# Mutating a minibinder against a nuclear transport factor 2 family protein

The target is a nuclear transport factor 2 family protein from Burkholderiaceae.

Target sequence: MQTNTTVVQTFYDSLATGDLAKALSCLDENIEWITMWDYRANGRGPDAVAEGVLKPFVTDWKQAALVPDRFVAQDDSVISLGRFDLVHAVTGKRAVGRYAHAWTVKGGRIVRFEQFIDTLAVKNASH

Starting binder: NFFYEALKETRALMNKAPLSKEERSILGFKFLRIQFDADFLKKIENSNGKPSPSEKKEIESAKKEALEVIEEVAEILRRV

The predicted pose of the binder on its target:
Amino acid sequence: MQTNTTVVQTFYDSLATGDLAKALSCLDENIEWITMWDYRANGRGPDAVAEGVLKPFVTDWKQAALVPDRFVAQDDSVISLGRFDLVHAVTGKRAVGRYAHAWTVKGGRIVRFEQFIDTLAVKNASH
Amino acid sequence: NFFYEALKETRALMNKAPLSKEERSILGFKFLRIQFDADFLKKIENSNGKPSPSEKKEIESAKKEALEVIEEVAEILRRV
Repeated sequence: MQTNTTVVQTFYDSLATGDLAKALSCLDENIEWITMWDYRANGRGPDAVAEGVLKPFVTDWKQAALVPDRFVAQDDSVISLGRFDLVHAVTGKRAVGRYAHAWTVKGGRIVRFEQFIDTLAVKNASH
Repeated sequence: NFFYEALKETRALMNKAPLSKEERSILGFKFLRIQFDADFLKKIENSNGKPSPSEKKEIESAKKEALEVIEEVAEILRRV
């Protein structure tokens, strides 16, 4: 039995195993990916997420942890809460805090992602 | 390709190790970086020509980063 929370957990687990192809396979071909920080998908779809968000993020942050610790689900919506702990590749500074992610799942695929994050913590570590 | 095979073997070791969720996340993101590097190296291998000086630098950087992650995984495995 596959729940909407399980689909989202598979995406997080795929990142934690470094399996980019599996992570992207969780995403709908027209996924809308909305971020609060400066890493943004330019358009829709998994390739836009990989090129606009994942690639520049892992380039700028030499060490990164993103660990979900609570999920709340209703209908198509899955909210995850968790912790981020990032070390910047150039400045060596650390950004630590919590995030909220709003996921929308339809037909077993993620169709929308929206990020809420302490952008001040991230911005302060990047300068 | 030997590079992709080394990445696959290292990921398999990571998945079997008794790592914390935070440790897995740290290593997972490092592997994502290496996956993007591996895709770049594959494109260079498929090109018909010699790499430019800037491409040579990128190739060496990608190889160095891959070795660093492999060594980091090995160090973590020694601790567990």

All structures here are models, and every effect on binding is an estimate that no experiment has tested.

## Step 1: Along helix 2

We begin with the binder mutations S25F, G28I, F29L and L32S, and predicted binding is greatly reduced. The variant has no reliable placement, so we reason from the starting design, our incumbent. Its S25 hydrogen-bonds to the backbone of target L66, while its F29 rests against target F57, V58, A64 and L66. Phenylalanine at 25 cannot make that side-chain bond, and leucine at 29 may cover the hydrophobic patch less well.

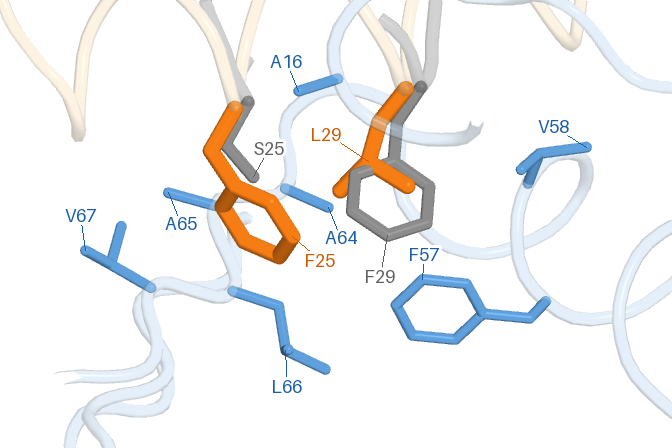
S25F and F29L, overlaid on the incumbent's pose near target F57, V58 and A64 to V67, with old side chains gray, new ones orange and target residues blue. Only one of the repeated predictions is pictured each time, with dashes for its possible hydrogen bonds; only those that persist from model to model count as bonds in the text.

## Step 2: Positions 15, 25, 29 and 33

With N15T, S25M, F29I and R33F, the binder is predicted to bind far worse. M25 and F33 find new packing, but the hydrogen bonds to the backbone of target L66 and V58 disappear. I29 no longer reaches target F57 or L66, and T15 only grazes target T17. The added hydrophobic contact apparently cannot cover these losses.

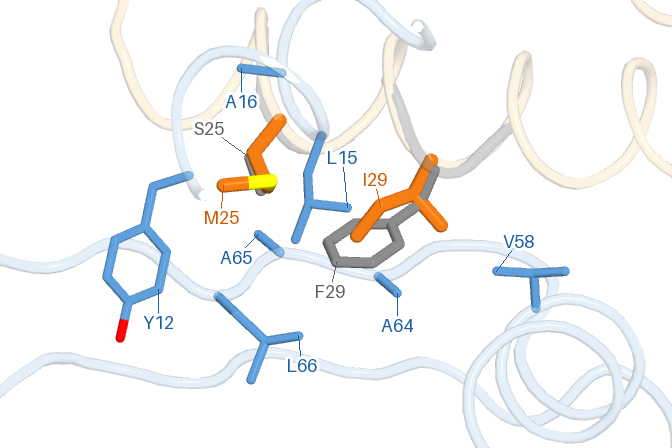
S25M and F29I beside target L15, A16, V58 and A64 to L66.

## Step 3: Large side chains of helix 2

Next come R24D, F31L, R33G and F36Q, and the modelled interface deteriorates sharply, leaving no trustworthy pose. The incumbent's F36 spans target L20, A50, L54, K55 and V58, a largely nonpolar surface that probably suits glutamine poorly. Glycine at 33 also removes the side chain contacting target V58 and may loosen the helix.

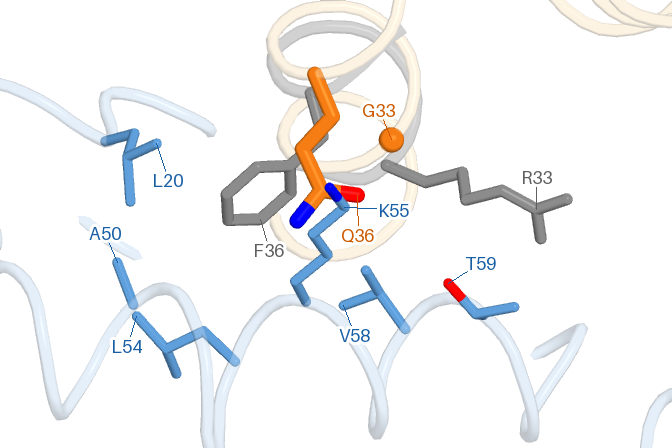
F36Q and R33G, overlaid on the incumbent's pose near target L20, A50, L54, K55, V58 and T59.

## Step 4: Positions 21, 24, 32 and 56

K21P, R24K, L32I and K56R leave predicted binding essentially unchanged. I32 keeps leucine's contacts with target G18 and L20, and both it and F29 now reach target L15, while binder F31 loses target G18. The other mutations sit at the rim or away from the target. We keep the incumbent.

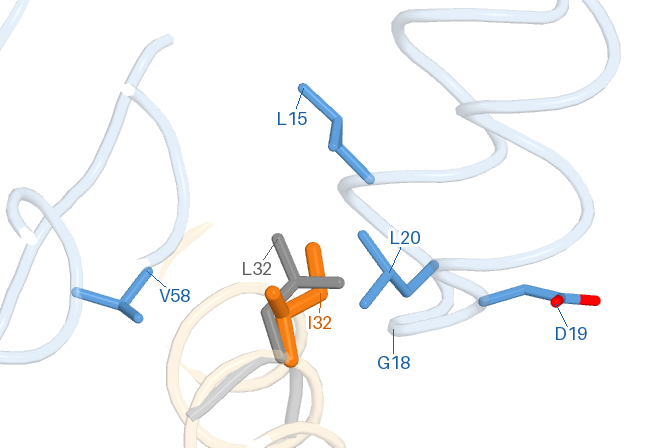
L32I among target L15, G18, D19, L20 and V58.

## Step 5: Four aliphatic substitutions

The variant with R11L, R24L, F29V and Q35L is expected to be a much weaker binder, and its placement is uncertain. On helix 1, the incumbent's R11 hydrogen-bonds to the backbone of target T17 and G18, which a leucine side chain cannot do. Valine at 29 is also likely too short to replace the ring.

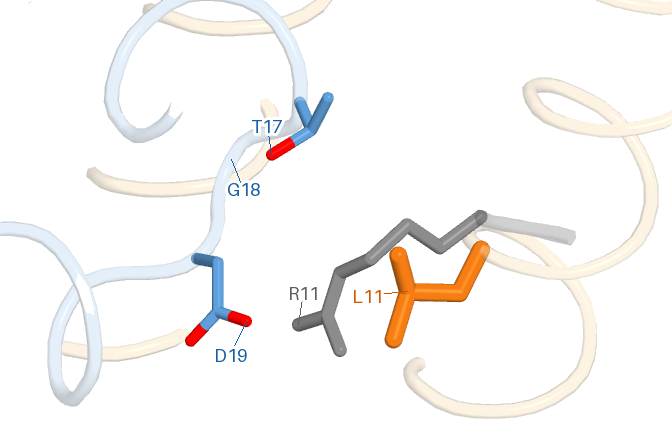
R11L, overlaid on the incumbent's pose next to target T17, G18 and D19.

## Step 6: The start of helix 2

When we introduce K21L, E22V, R24M and S25W, computed binding goes down steeply, with no convincing pose. Valine cannot form the salt bridge that binder E22 makes with target R83. Tryptophan, meanwhile, may be too bulky where serine sat close against the target's strand.

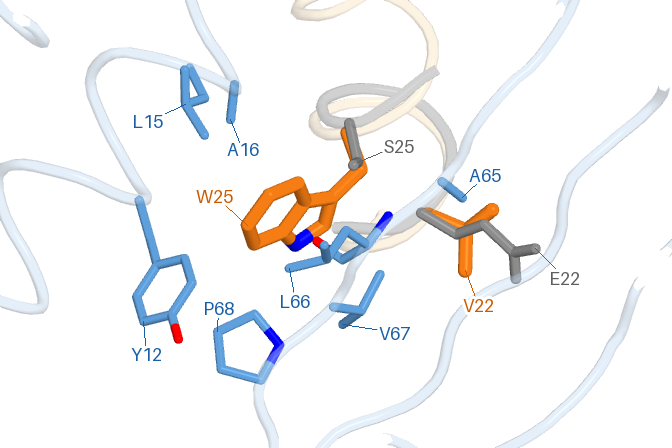
E22V and S25W, overlaid on the incumbent's pose near target L15, A16 and A65 to P68.

## Step 7: Positions 29, 30, 32 and 36

F29N, K30E, L32I and F36L give a design predicted to bind worse. N29 trades broad packing for a hydrogen bond to the backbone of target A64, and L36 retains only target K55. E30 bonds to the backbone of target Q63 in place of K62, and I32 adds target L15 and V58. Losing the two rings is the likeliest cost.

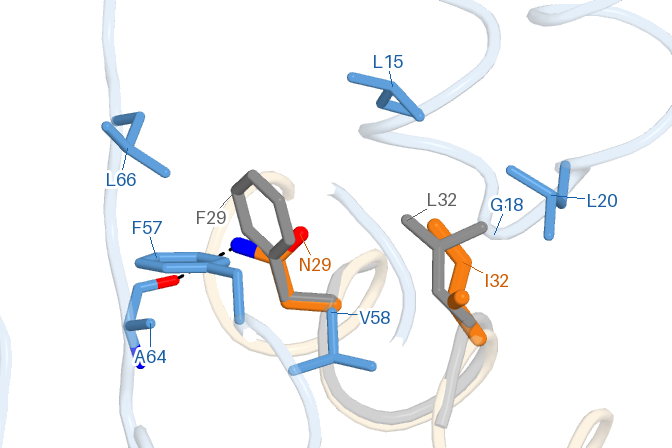
L32I and F29N with target L15, G18, L20, F57, V58, A64 and L66.

## Step 8: The nonpolar face of helix 2

Under I26V, F29Y, L32E and F36L, predicted binding is heavily reduced and the binder finds no dependable position. The incumbent's L32 lies against target G18 and L20, where glutamate would risk burying an unpaired charge. Shorter side chains at 26 and 36 could thin the packing further.

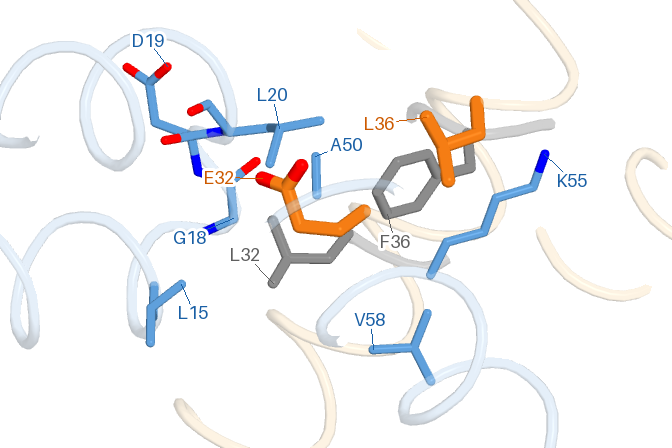
F36L and L32E, overlaid on the incumbent's pose near target L15, G18, L20, K55 and V58.

## Step 9: Positions 22, 24, 25 and 32

Now take E22V, R24P, S25N and L32A: computed binding goes down a long way. Without a credible pose, we can only suggest causes. Proline at 24 may distort helix 2, valine gives up the salt bridge to target R83, and alanine offers little to target L20.

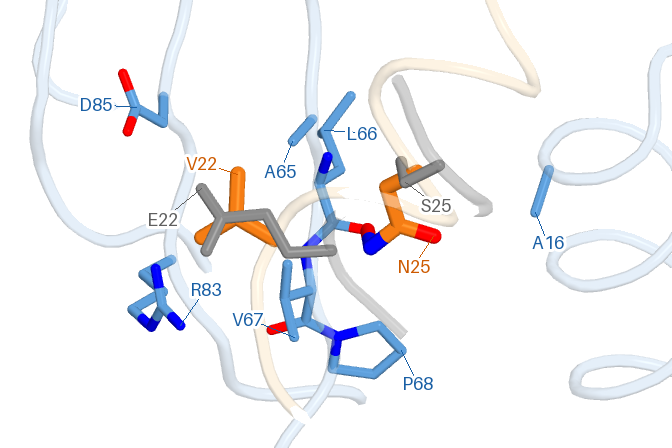
S25N and E22V near target A65 to P68, R83 and D85.

## Step 10: Positions 11, 24, 28 and 33

R11H, R24W, G28I and R33Y are expected to make a far weaker binder, again without a settled placement. The incumbent's arginines at 11 and 33 both reach the target's backbone, which their replacements may not manage. Binder G28 skims target L15 through G18, so isoleucine might crowd that surface, here as in step 1.

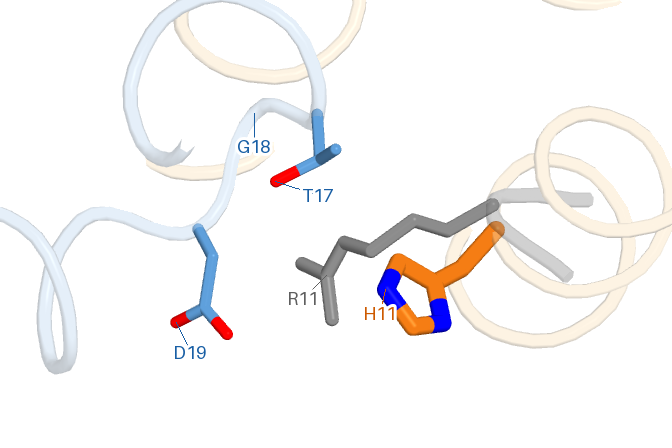
R11H, overlaid on the incumbent's pose beside target T17, G18 and D19.

## Step 11: Four polar or flexible replacements

The modelled interface deteriorates with M14R, S25Q, R33S and F36M. There are gains: R14 bonds to the backbone of target T17, and binder D37 and E65 form salt bridges with target K55. Q25 even preserves the bond to target L66. But S33 drops the hydrogen bond to target V58, and M36 loses target A50 and V58, which seems to matter more.

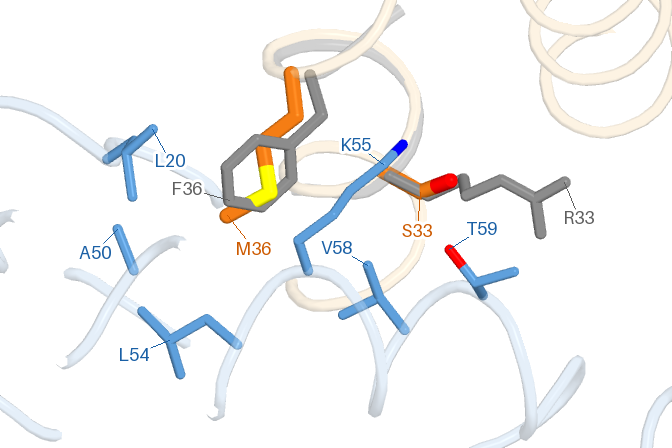
F36M and R33S facing target L20, A50, L54, K55, V58 and T59.

## Step 12: Positions 15, 21, 25 and 33

Combine N15L, K21I, S25G and R33H, and the design is predicted to bind much worse. L15, I21 and H33 in the binder keep their predecessors' contacts, and its R11 swaps a bond to target G18 for a salt bridge with target D19. G25, however, lets go of target A65 and L66, and F29 shifts off L66 toward target W61 and K62. This suggests that serine helps seat the helix.

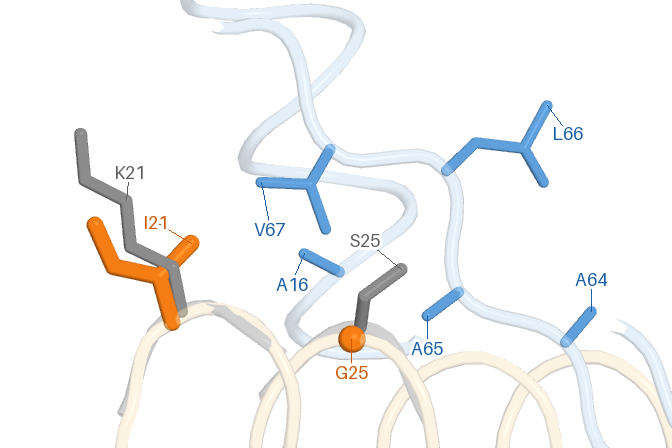
S25G and K21I alongside target A16 and A64 to V67.

## Step 13: Positions 24, 26, 29 and 33

For R24M, I26E, F29V and R33E, predicted binding is severely reduced, and no pose can be trusted. Glutamate replaces the isoleucine lying on target Q63 and A65, and at 33 it cannot donate arginine's hydrogen bond. Shrinking F29 probably adds to the damage.

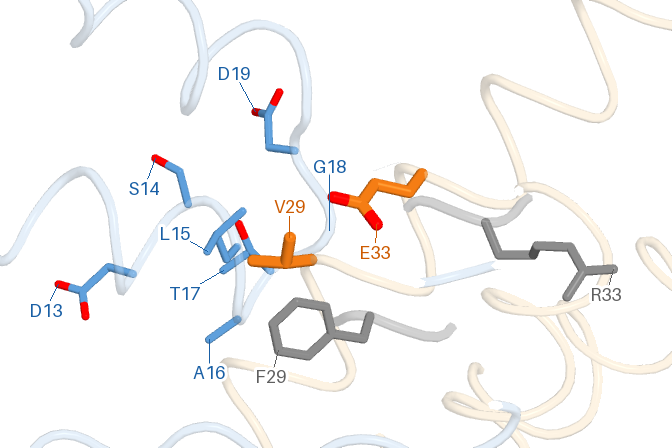
F29V and R33E, overlaid on the incumbent's pose, with target D13 to D19.

## Step 14: A valine and three aromatics

S25V, F29Y, K30Y and L32W send computed binding far down. Y29 bonds to the backbone of target W61 but leaves L66, as does V25. Y30 engages target Q63, while W32 exchanges target G18 and L20 for L15, L54 and V58. Binder Q35 loses target L20 too. The bulkier side chains plausibly displace the helix, despite their new contacts.

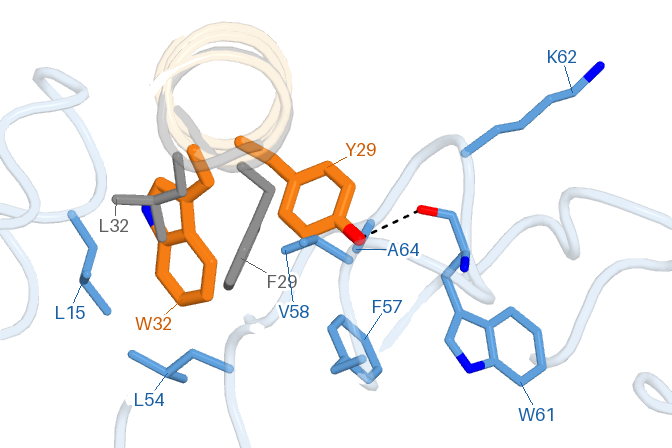
F29Y and L32W near target L15, L54, F57, V58, W61 and A64.

## Step 15: Positions 22, 29, 32 and 36

The design carrying E22M, F29K, L32V and F36L is expected to be a weaker binder. K29 keeps the ring's packing partners and bonds to the backbone of target A64, though it brings charge into a nonpolar site. M22 forfeits the salt bridge, V32 loses target G18, and L36 keeps only target L20 and K55. Any of these could contribute.

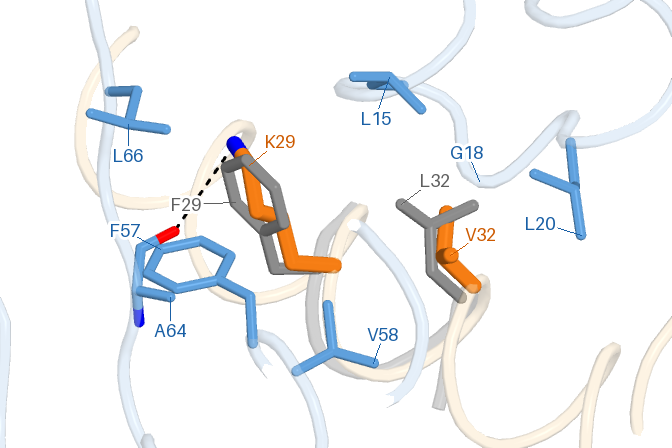
F29K and L32V among target L15, G18, L20, F57, V58, A64 and L66.

## Step 16: Positions 22, 23, 32 and 33

With E22Q, E23T, L32I and R33K, predicted binding is improved. Binder E22 paired with target R83 but also sat near the like-charged target D85. Neutral Q22 hydrogen-bonds to both, plausibly relieving repulsion. I32 and F29 reach target L15, and binder N15 bonds to the backbone of target T17. K33 gives up arginine's hydrogen bond but packs against target V58 and T59, while T23 makes no lasting contact.

L32I brought no net gain in step 4's combination, and no variant isolates any of these mutations. All four pass into the new incumbent.

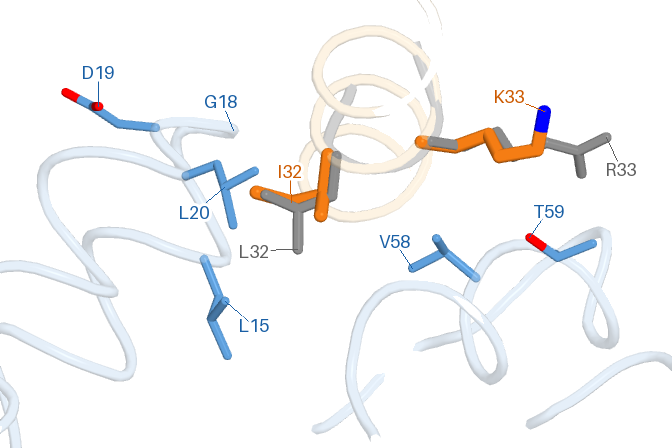
L32I and R33K with target L15, G18, L20, V58 and T59.

## Step 17: Positions 21, 24, 35 and 65

Adding K21P, R24K, Q35H and E65L yields a design predicted to bind better. H35 sits on target L20 as glutamine did, P21 and K24 touch target V67 and A16 more lightly than before, and binder L65 has no stable target contact. The contacts do not explain the gain, though proline is often well suited to the start of a helix. This design becomes the incumbent.

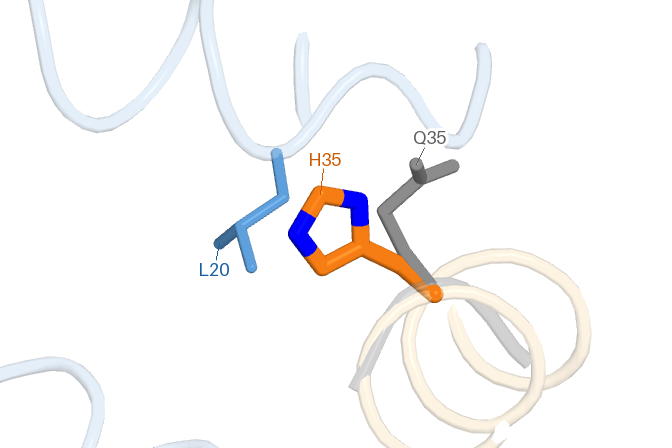
Q35H next to target L20.

## Step 18: Positions 21, 22, 26 and 29

On that background, P21L, Q22N, I26M and F29S make the modelled interface deteriorate badly. L21 gains packing on target V67, but the shorter N22 loses the bond to target D85, and M26 leaves target A65. S29 holds only target A64, abandoning L15, F57, V58 and L66, probably the heaviest loss.

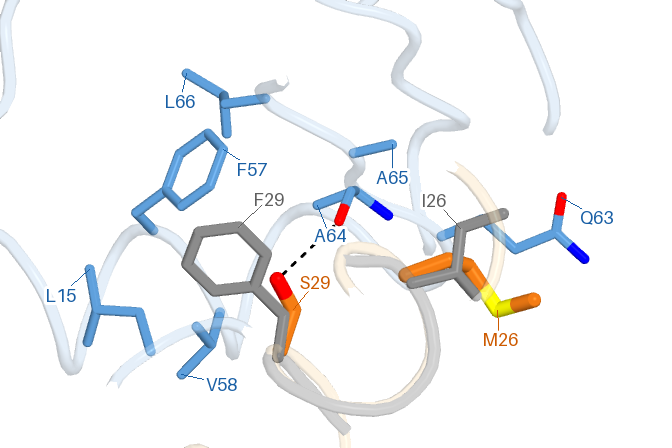
F29S and I26M near target L15, F57, V58 and Q63 to L66.

## What this target wants

The best design is that of step 17, carrying K21P, E22Q, E23T, R24K, L32I, R33K, Q35H and E65L. It is predicted to bind far better than the start, with a confidently modelled interface.

Final binder: NFFYEALKETRALMNKAPLSPQTKSILGFKFIKIHFDADFLKKIENSNGKPSPSEKKEIESAKKLALEVIEEVAEILRRV

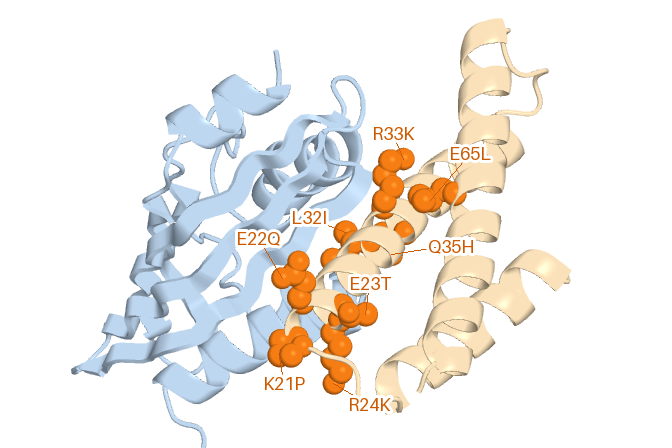
The final complex, with the target pale blue, the binder pale orange and the side chains that differ from the start as orange spheres.

The predictions favor a hydrophobic face on binder helix 2. F29 covers target L15, F57, V58, A64 and L66, while F36 covers target L20, A50, L54, K55 and V58. Every variant replacing either ring has lower predicted binding, although always alongside other mutations. Between them, position 32 suits isoleucine or leucine against target G18 and L20.

Along the target's strand, the models favor a small serine at binder 25 bonding to the L66 backbone, isoleucine at 26 over Q63 and A65, and neutral glutamine at 22 beside R83 and D85. Around the edges, binder M14 and N15 meet target T17, F31 meets target G18, H35 meets target L20, and the long K33 lies across target V58 and T59.

The predictions argue against bulk at binder 25 or 28, charge in the hydrophobic face, and trading aromatic packing for an extra hydrogen bond or salt bridge.